The target was the PKD domain of human polycystin-1: VTSIKVNGSLGLELQQPYLFSAVGRGRPASYLWDLGDGGWLEGPEVTHAYNSTGDFTVRVAGWNEVSRSEAWLNVTVKRRVRGL

The starting design was an antibody Fv, its heavy and light chains each numbered sequentially: VH: EVQLVQSGAEVKKPGSSVKVSCKASGGSFSKSSNSWVRQAPGQGLEWMGGIILNNGRTNYAQKFQGRVTITADESTSTAYMELSSLRSEDTAVYYCARQALKGFDLEPSWGQGTLVTVSS VL: NFMLTQPHSVSESPGKTVTISCTRSSGSFIILLLYWYQQRPGSAPTTVIYRVDERASGVPDRFSGSIDSSSNSASLTISGLKTEDEADYYCQSIESRTQLRVFGGGTKLTVL

Nothing here was measured in a lab; every structure and every effect was a computational prediction.

## Mutant 1: heavy 54

We began in CDR-H2 with heavy Asn54→Ile, and the modelled interface improved. The asparagine had only grazed target Gly36, whereas isoleucine rested against target Asp37. A branched, nonpolar side chain probably fitted this target loop more snugly. The mutation was carried forward, making this the best design so far.

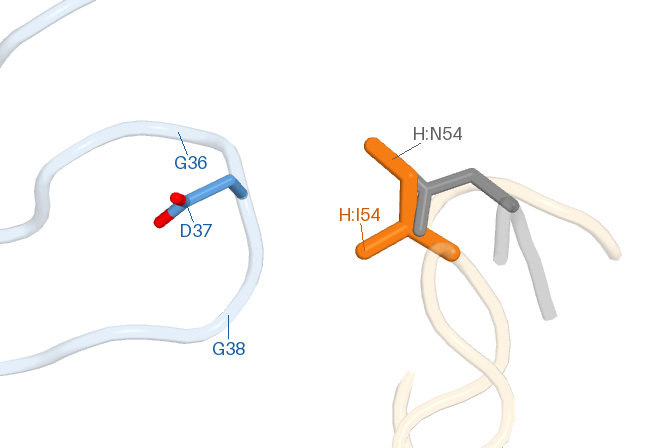
Heavy Asn54→Ile, with the old side chain in gray, the new one in orange, and target Gly36, Asp37 and Gly38 in blue. These views use one predicted model apiece and draw its polar contacts as dashes; a bond that most other predictions lack is treated as absent in the text.

## Mutant 2: light 30

Light Ile30→Val, in CDR-L1, underperformed the best design so far in silico. Both side chains lay against target Trp63, while contact with target Arg68 passed from light Ile31 to light Leu32. Valine is one carbon smaller and may have covered the tryptophan ring less fully. Isoleucine stayed.

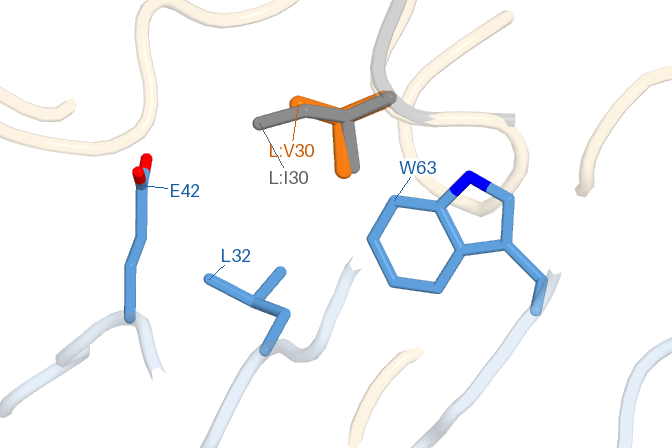
Light Ile30→Val beside target Leu32, Glu42 and Trp63.

## Mutant 3: light 32

Two positions along, light Leu32→Tyr was computed to be strongly unfavorable. Leucine had nestled against target Ala61 and Trp63; with tyrosine, the antibody could no longer be placed reliably on the target. The larger ring may have been hard to accommodate with these neighbors, though there were no trustworthy contacts to confirm that. Leucine was retained.

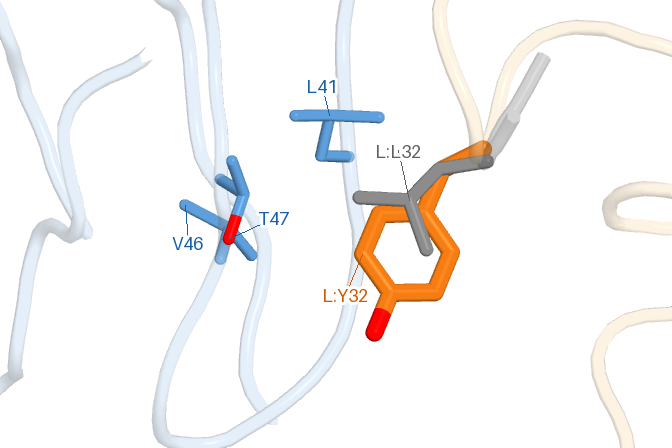
Light Leu32→Tyr, with the old binder laid onto the new pose, near target Leu41, Val46 and Thr47.

## Mutant 4: light 31

With light Ile31→Lys, also in CDR-L1, predicted affinity was essentially unchanged. Isoleucine had leaned on target Trp63 and Arg68. Lysine still met the tryptophan, hydrogen-bonded to the backbone of target Asn64 and Glu65, and bonded to target Arg68 through its own backbone. Elsewhere, some contacts appeared while others disappeared, including the bond from heavy Asn55 to target Asp37. New hydrogen bonds thus brought no net gain, and lysine was not adopted.

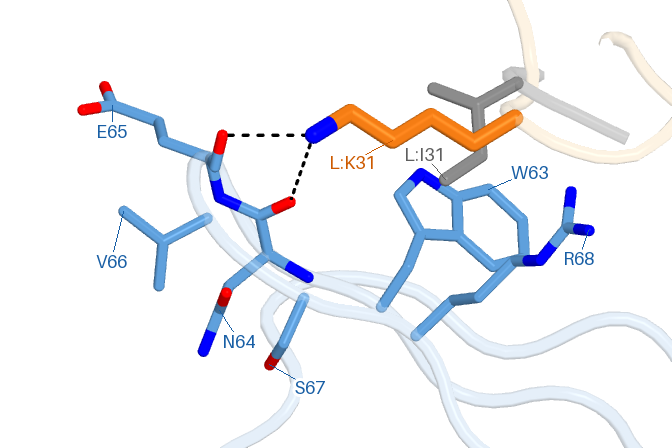
Light Ile31→Lys along the target stretch from Trp63 to Arg68.

## Mutant 5: light 31, 33 and 96

Next came light Ile31→Gln and Leu33→Lys in CDR-L1, together with light Ser96→Arg in CDR-L3. The modelled interface deteriorated sharply, leaving no dependable pose. Previously, light Ile31 had touched target Trp63 and Arg68, light Leu33 had covered target Leu32 and Trp40, and light Ser96 had hydrogen-bonded to target Glu42. Putting a charge on that hydrophobic patch was plausibly costly, but no single mutation could be blamed. All three were discarded.

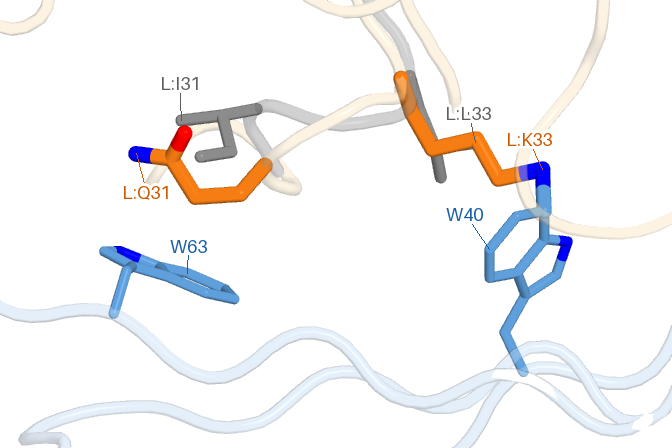
Light Ile31→Gln and Leu33→Lys, with the old binder superimposed on the new pose, near target Trp40 and Trp63.

## Mutant 6: light 96

Light Ser96→Met was predicted to impair binding. Methionine spread across target Leu32, Trp40, Leu41 and Glu42, but could not replace serine's hydrogen bond to that glutamate. The heavy chain's contacts shifted too, with heavy Asn55 losing its bond to target Asp37. A small hydroxyl apparently suited the carboxylate better than extra nonpolar surface did, and serine remained.

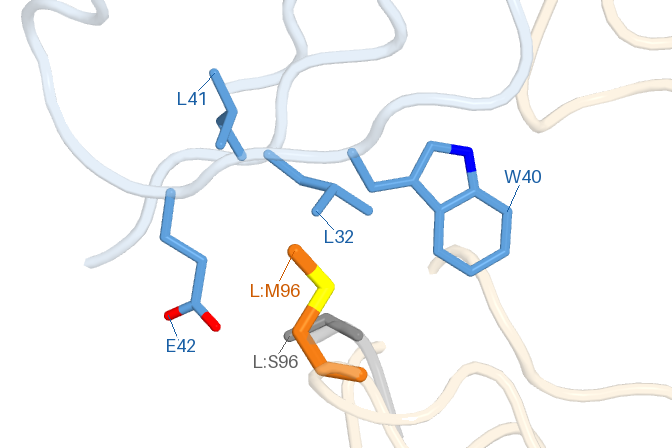
Light Ser96→Met with target Leu32, Trp40, Leu41 and Glu42.

## Mutant 7: light 32, 51 and 54

Combining light Leu32→Arg with two CDR-L2 mutations, light Arg51→Glu and Glu54→Trp, gave a far lower predicted affinity. Light Leu32 had sat against target Ala61 and Trp63, light Arg51 had formed a salt bridge with target Glu70, and light Glu54 had just brushed target Arg68. The mutant had no credible pose. A buried arginine or repulsion between glutamates might have been responsible, but the effects were inseparable. None was kept.

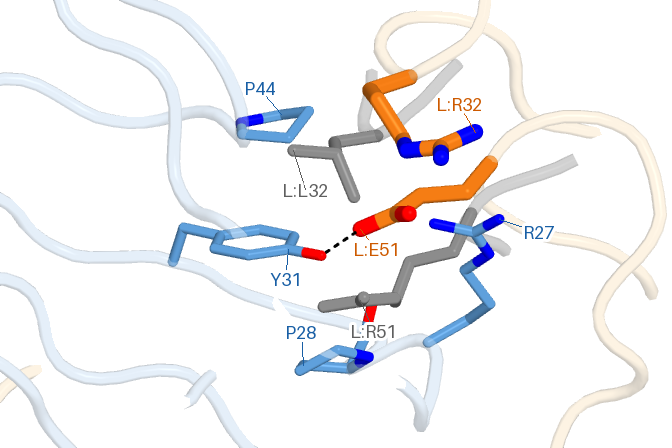
Light Arg51→Glu and Leu32→Arg, with the old binder overlaid on the new pose, near target Arg27, Pro28, Tyr31 and Pro44.

## Mutant 8: heavy 102

Over in CDR-H3, heavy Lys102→Asp was computed to be roughly neutral. Lysine had scarcely reached target Arg59, and aspartate hydrogen-bonded to it through its own backbone. You might have expected the negative charge to help beside an arginine, but no salt bridge formed. The best design so far stood.

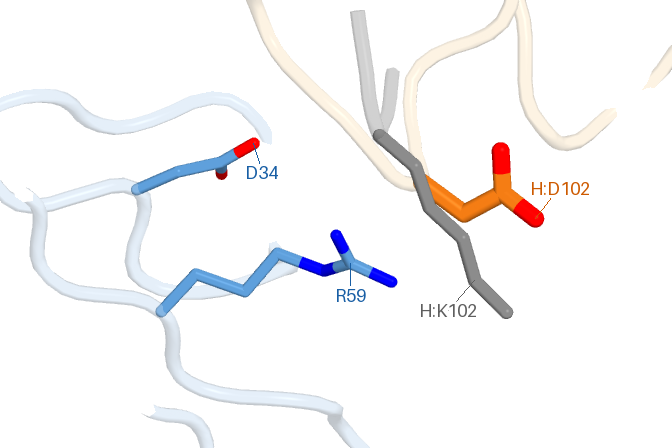
Heavy Lys102→Asp near target Asp34 and Arg59.

## Mutant 9: heavy 54

Back in CDR-H2, heavy Ile54→Thr underperformed in silico. Isoleucine's contact with target Asp37 vanished, and threonine found no consistent partner. Both residues branch at the beta carbon, so the larger nonpolar surface, rather than branching alone, seemed to matter. Isoleucine held its place.

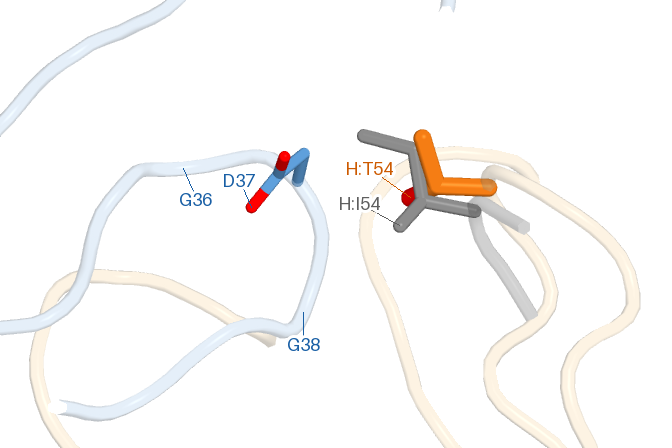
Heavy Ile54→Thr beside target Gly36, Asp37 and Gly38.

## Mutant 10: light 32

Light Leu32→Pro performed about as well in silico as the best design so far. Like leucine, proline lay against target Ala61 and Trp63, suggesting that a compact nonpolar residue was enough here. The heavy chain gained hydrogen bonds but lost the one made by its Asn55, and light Arg51 lost its salt bridge to target Glu70. Proline was not carried forward.

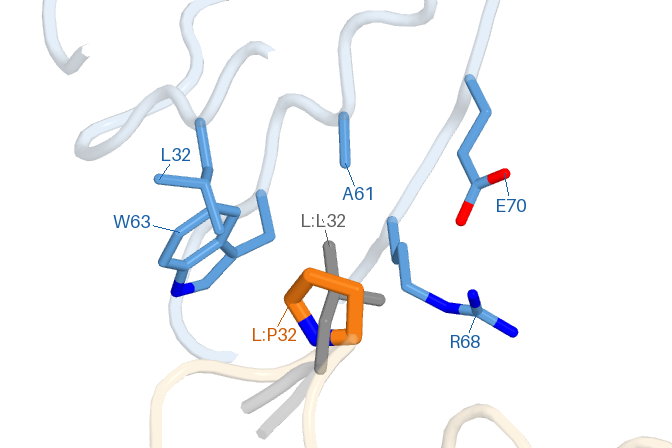
Light Leu32→Pro with target Ala61, Trp63, Arg68 and Glu70.

## Mutant 11: light 99

The modelled interface deteriorated with light Gln99→Leu, in CDR-L3. Glutamine had done two jobs, lying against target Trp40 and hydrogen-bonding to the backbone of target Gly38. Leucine managed only the first. Contacts also shifted elsewhere, but the missing amide was the simplest explanation. Glutamine stayed.

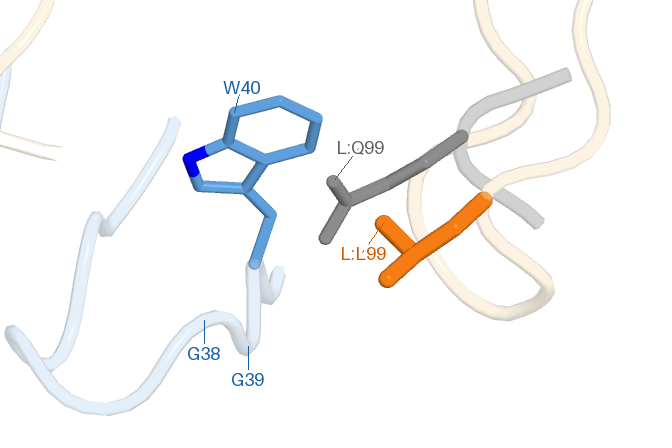
Light Gln99→Leu beside target Gly38, Gly39 and Trp40.

## Mutant 12: light 31

Light Ile31→Leu made little difference to predicted binding. Leucine preserved the contact with target Trp63 and, instead of packing against target Arg68, bonded to it through its own backbone. Heavy-chain contacts were both gained and lost. As with lysine, the position appeared tolerant while the tryptophan remained covered. The mutation was set aside.

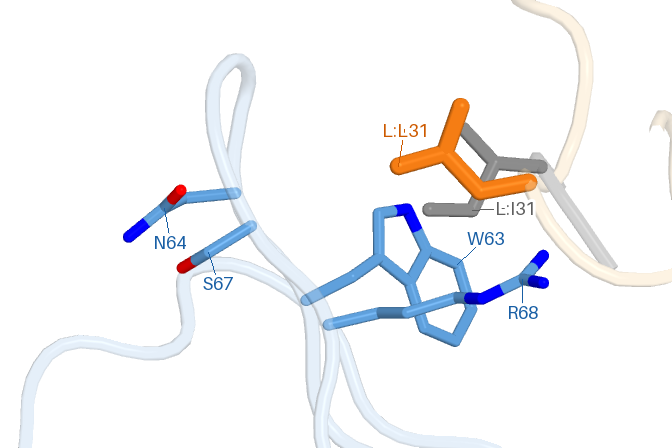
Light Ile31→Leu with target Trp63, Asn64, Ser67 and Arg68.

## Mutant 13: heavy 101 and 102, light 52

Heavy Leu101→Arg and Lys102→Asp in CDR-H3, joined by light Val52→Ala in CDR-L2, outperformed the best design so far in silico. Where leucine had hardly reached target Asp34, arginine formed a salt bridge with it and also lay against target Trp40. Heavy 102 only skimmed target Arg59 before and after, and light 52 had no lasting target contact in either form.

Arginine was the tempting explanation, since it can pair with a carboxylate while resting on an aromatic ring. It was never tested alone, however, so the credit belonged to the group. All three mutations were carried forward.

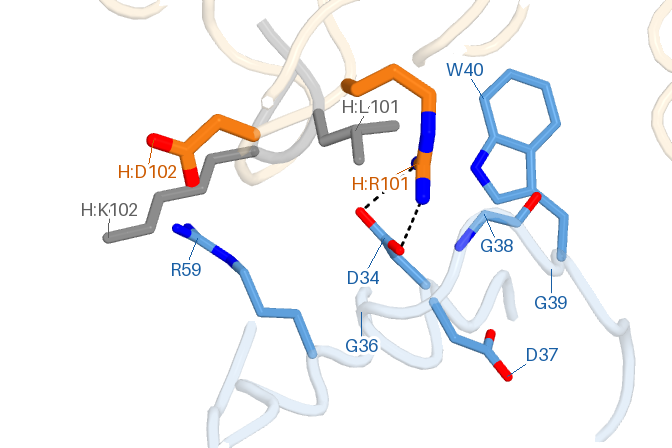
Heavy Leu101→Arg and Lys102→Asp with target Asp34, Trp40, Arg59 and the Gly36 to Gly39 loop.

## Mutant 14: light 31, 32 and 99

On this new background, light Ile31→Pro, Leu32→Tyr and Gln99→Gly together left predicted affinity about level. Proline kept isoleucine's contact with target Trp63 but not with Arg68. Leucine had been touching target Leu32 and Ala61; tyrosine reached target Ala61, Trp63, Arg68 and Glu70, hydrogen-bonding to the last. Glycine gave up the bond to target Gly38 and nearly all contact with Trp40.

So the tyrosine that had been so disruptive alone was tolerated in different company. Perhaps proline reshaped the loop, and gains offset losses. The set was not adopted.

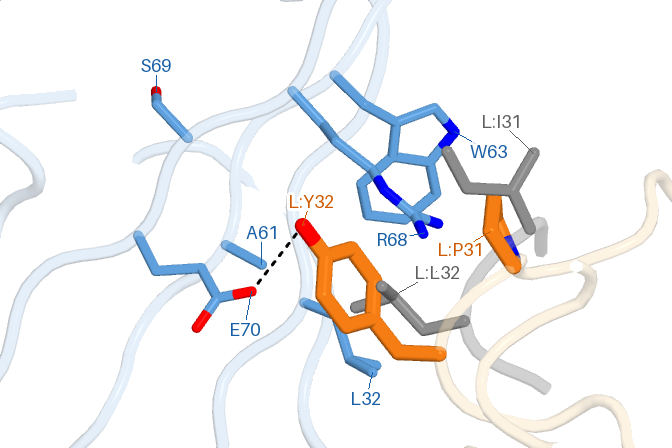
Light Leu32→Tyr and Ile31→Pro with target Ala61, Trp63, Arg68 and Glu70.

## Mutant 15: light 99

Predicted affinity was lower with light Gln99→Met. Methionine maintained the contact with target Trp40 but lost the hydrogen bond to the backbone of target Gly38, just as leucine had. That strengthened the case for the amide, although CDR-H3 contacts changed as well. Glutamine was again retained.

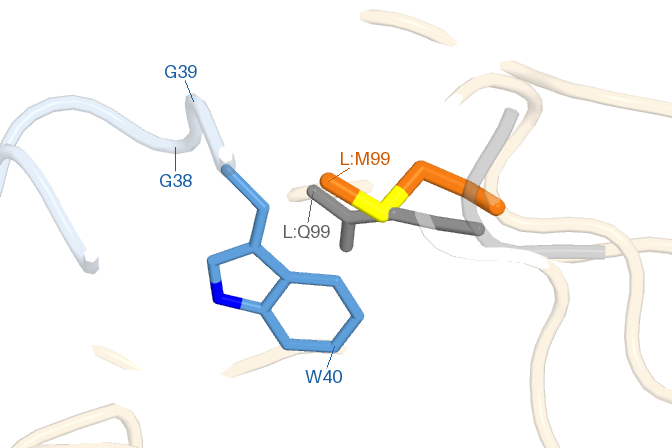
Light Gln99→Met beside target Gly38, Gly39 and Trp40.

## Mutant 16: heavy 104

Heavy Phe104→Glu, in CDR-H3, was computed to be neither favorable nor unfavorable. The ring had pressed against target Leu32 and Asp34, whereas glutamate merely brushed target Arg59. Why so little effect? Heavy Asp102 now met target Leu32 and Trp40, and the backbone of heavy Gly103 bonded to target Arg59, so the loop may have compensated. Phenylalanine stayed.

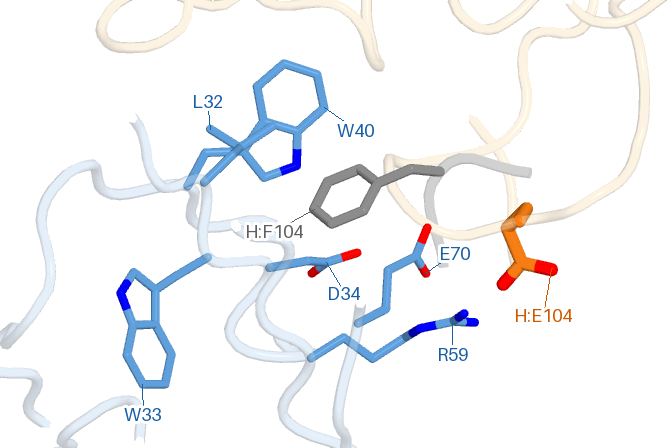
Heavy Phe104→Glu with target Leu32, Asp34, Trp40 and Arg59.

## Mutant 17: light 31

Light Ile31→Pro, this time alone, was predicted to improve binding. Proline remained against target Trp63 but let go of target Arg68, and light Ser96 lost its packing against target Glu42. The contacts did not explain the gain; proline may have held CDR-L1 in a suitable shape. The mutation was kept.

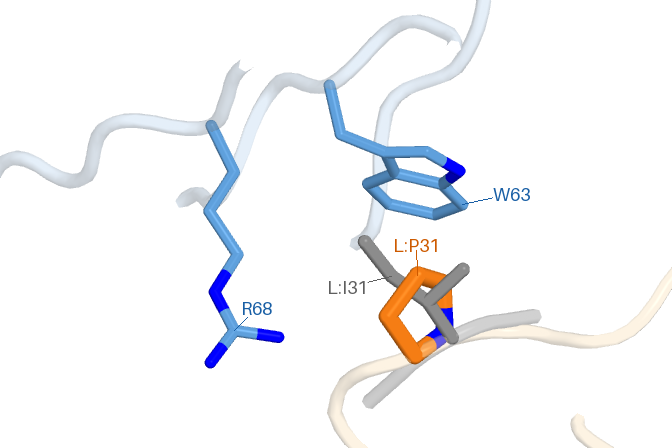
Light Ile31→Pro beside target Trp63 and Arg68.

## What the predictions favored

The overall best design was mutant 17, carrying heavy Asn54→Ile, Leu101→Arg and Lys102→Asp with light Ile31→Pro and Val52→Ala. It far outperformed the starting design in silico, although its interface was predicted with only moderate confidence.

Its sequence was: VH: EVQLVQSGAEVKKPGSSVKVSCKASGGSFSKSSNSWVRQAPGQGLEWMGGIILINGRTNYAQKFQGRVTITADESTSTAYMELSSLRSEDTAVYYCARQARDGFDLEPSWGQGTLVTVSS VL: NFMLTQPHSVSESPGKTVTISCTRSSGSFIPLLLYWYQQRPGSAPTTVIYRADERASGVPDRFSGSIDSSSNSASLTISGLKTEDEADYYCQSIESRTQLRVFGGGTKLTVL

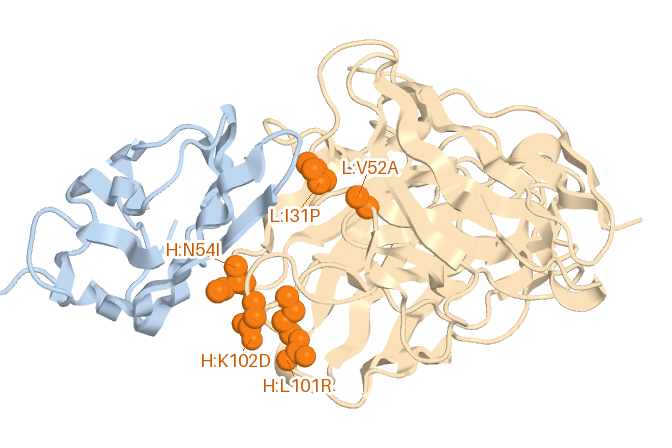
The whole final complex, with the target in pale blue, the binder in pale orange, and side chains that differ from the start as orange spheres.

So what did this target want? The predictions favored nonpolar cover for its exposed strand residues, with light Ile30, Pro31 and Leu32 around target Trp63 and Ala61, and light Leu33 and Ile94 around target Trp40 and Leu32. Isoleucine did better than valine at light 30, and proline did best at light 31. Light 32 accepted leucine or proline, but tyrosine only alongside other mutations. Heavy Phe104 covered the same face, though it appeared replaceable.

Around that patch, the predictions favored particular polar partners: light Ser96 for target Glu42, and light Gln99 for the backbone of target Gly38. At target Asp37, heavy 54 did best as a nonpolar isoleucine, beside the hydrogen bond from heavy Asn55. Charges were matched in CDR-L2, where light Arg51 paired with target Glu70, and light Asp53 and Glu54 with target Arg68. The combination containing heavy Arg101 was also favored, although its salt bridge to target Asp34 was not among the final model's main contacts.

The changes to avoid, by these predictions, were shrinking the isoleucines at light 30 and heavy 54, exchanging the hydrogen bonds at light 96 and 99 for nonpolar contact, and combinations that put charge into light 32 or 33.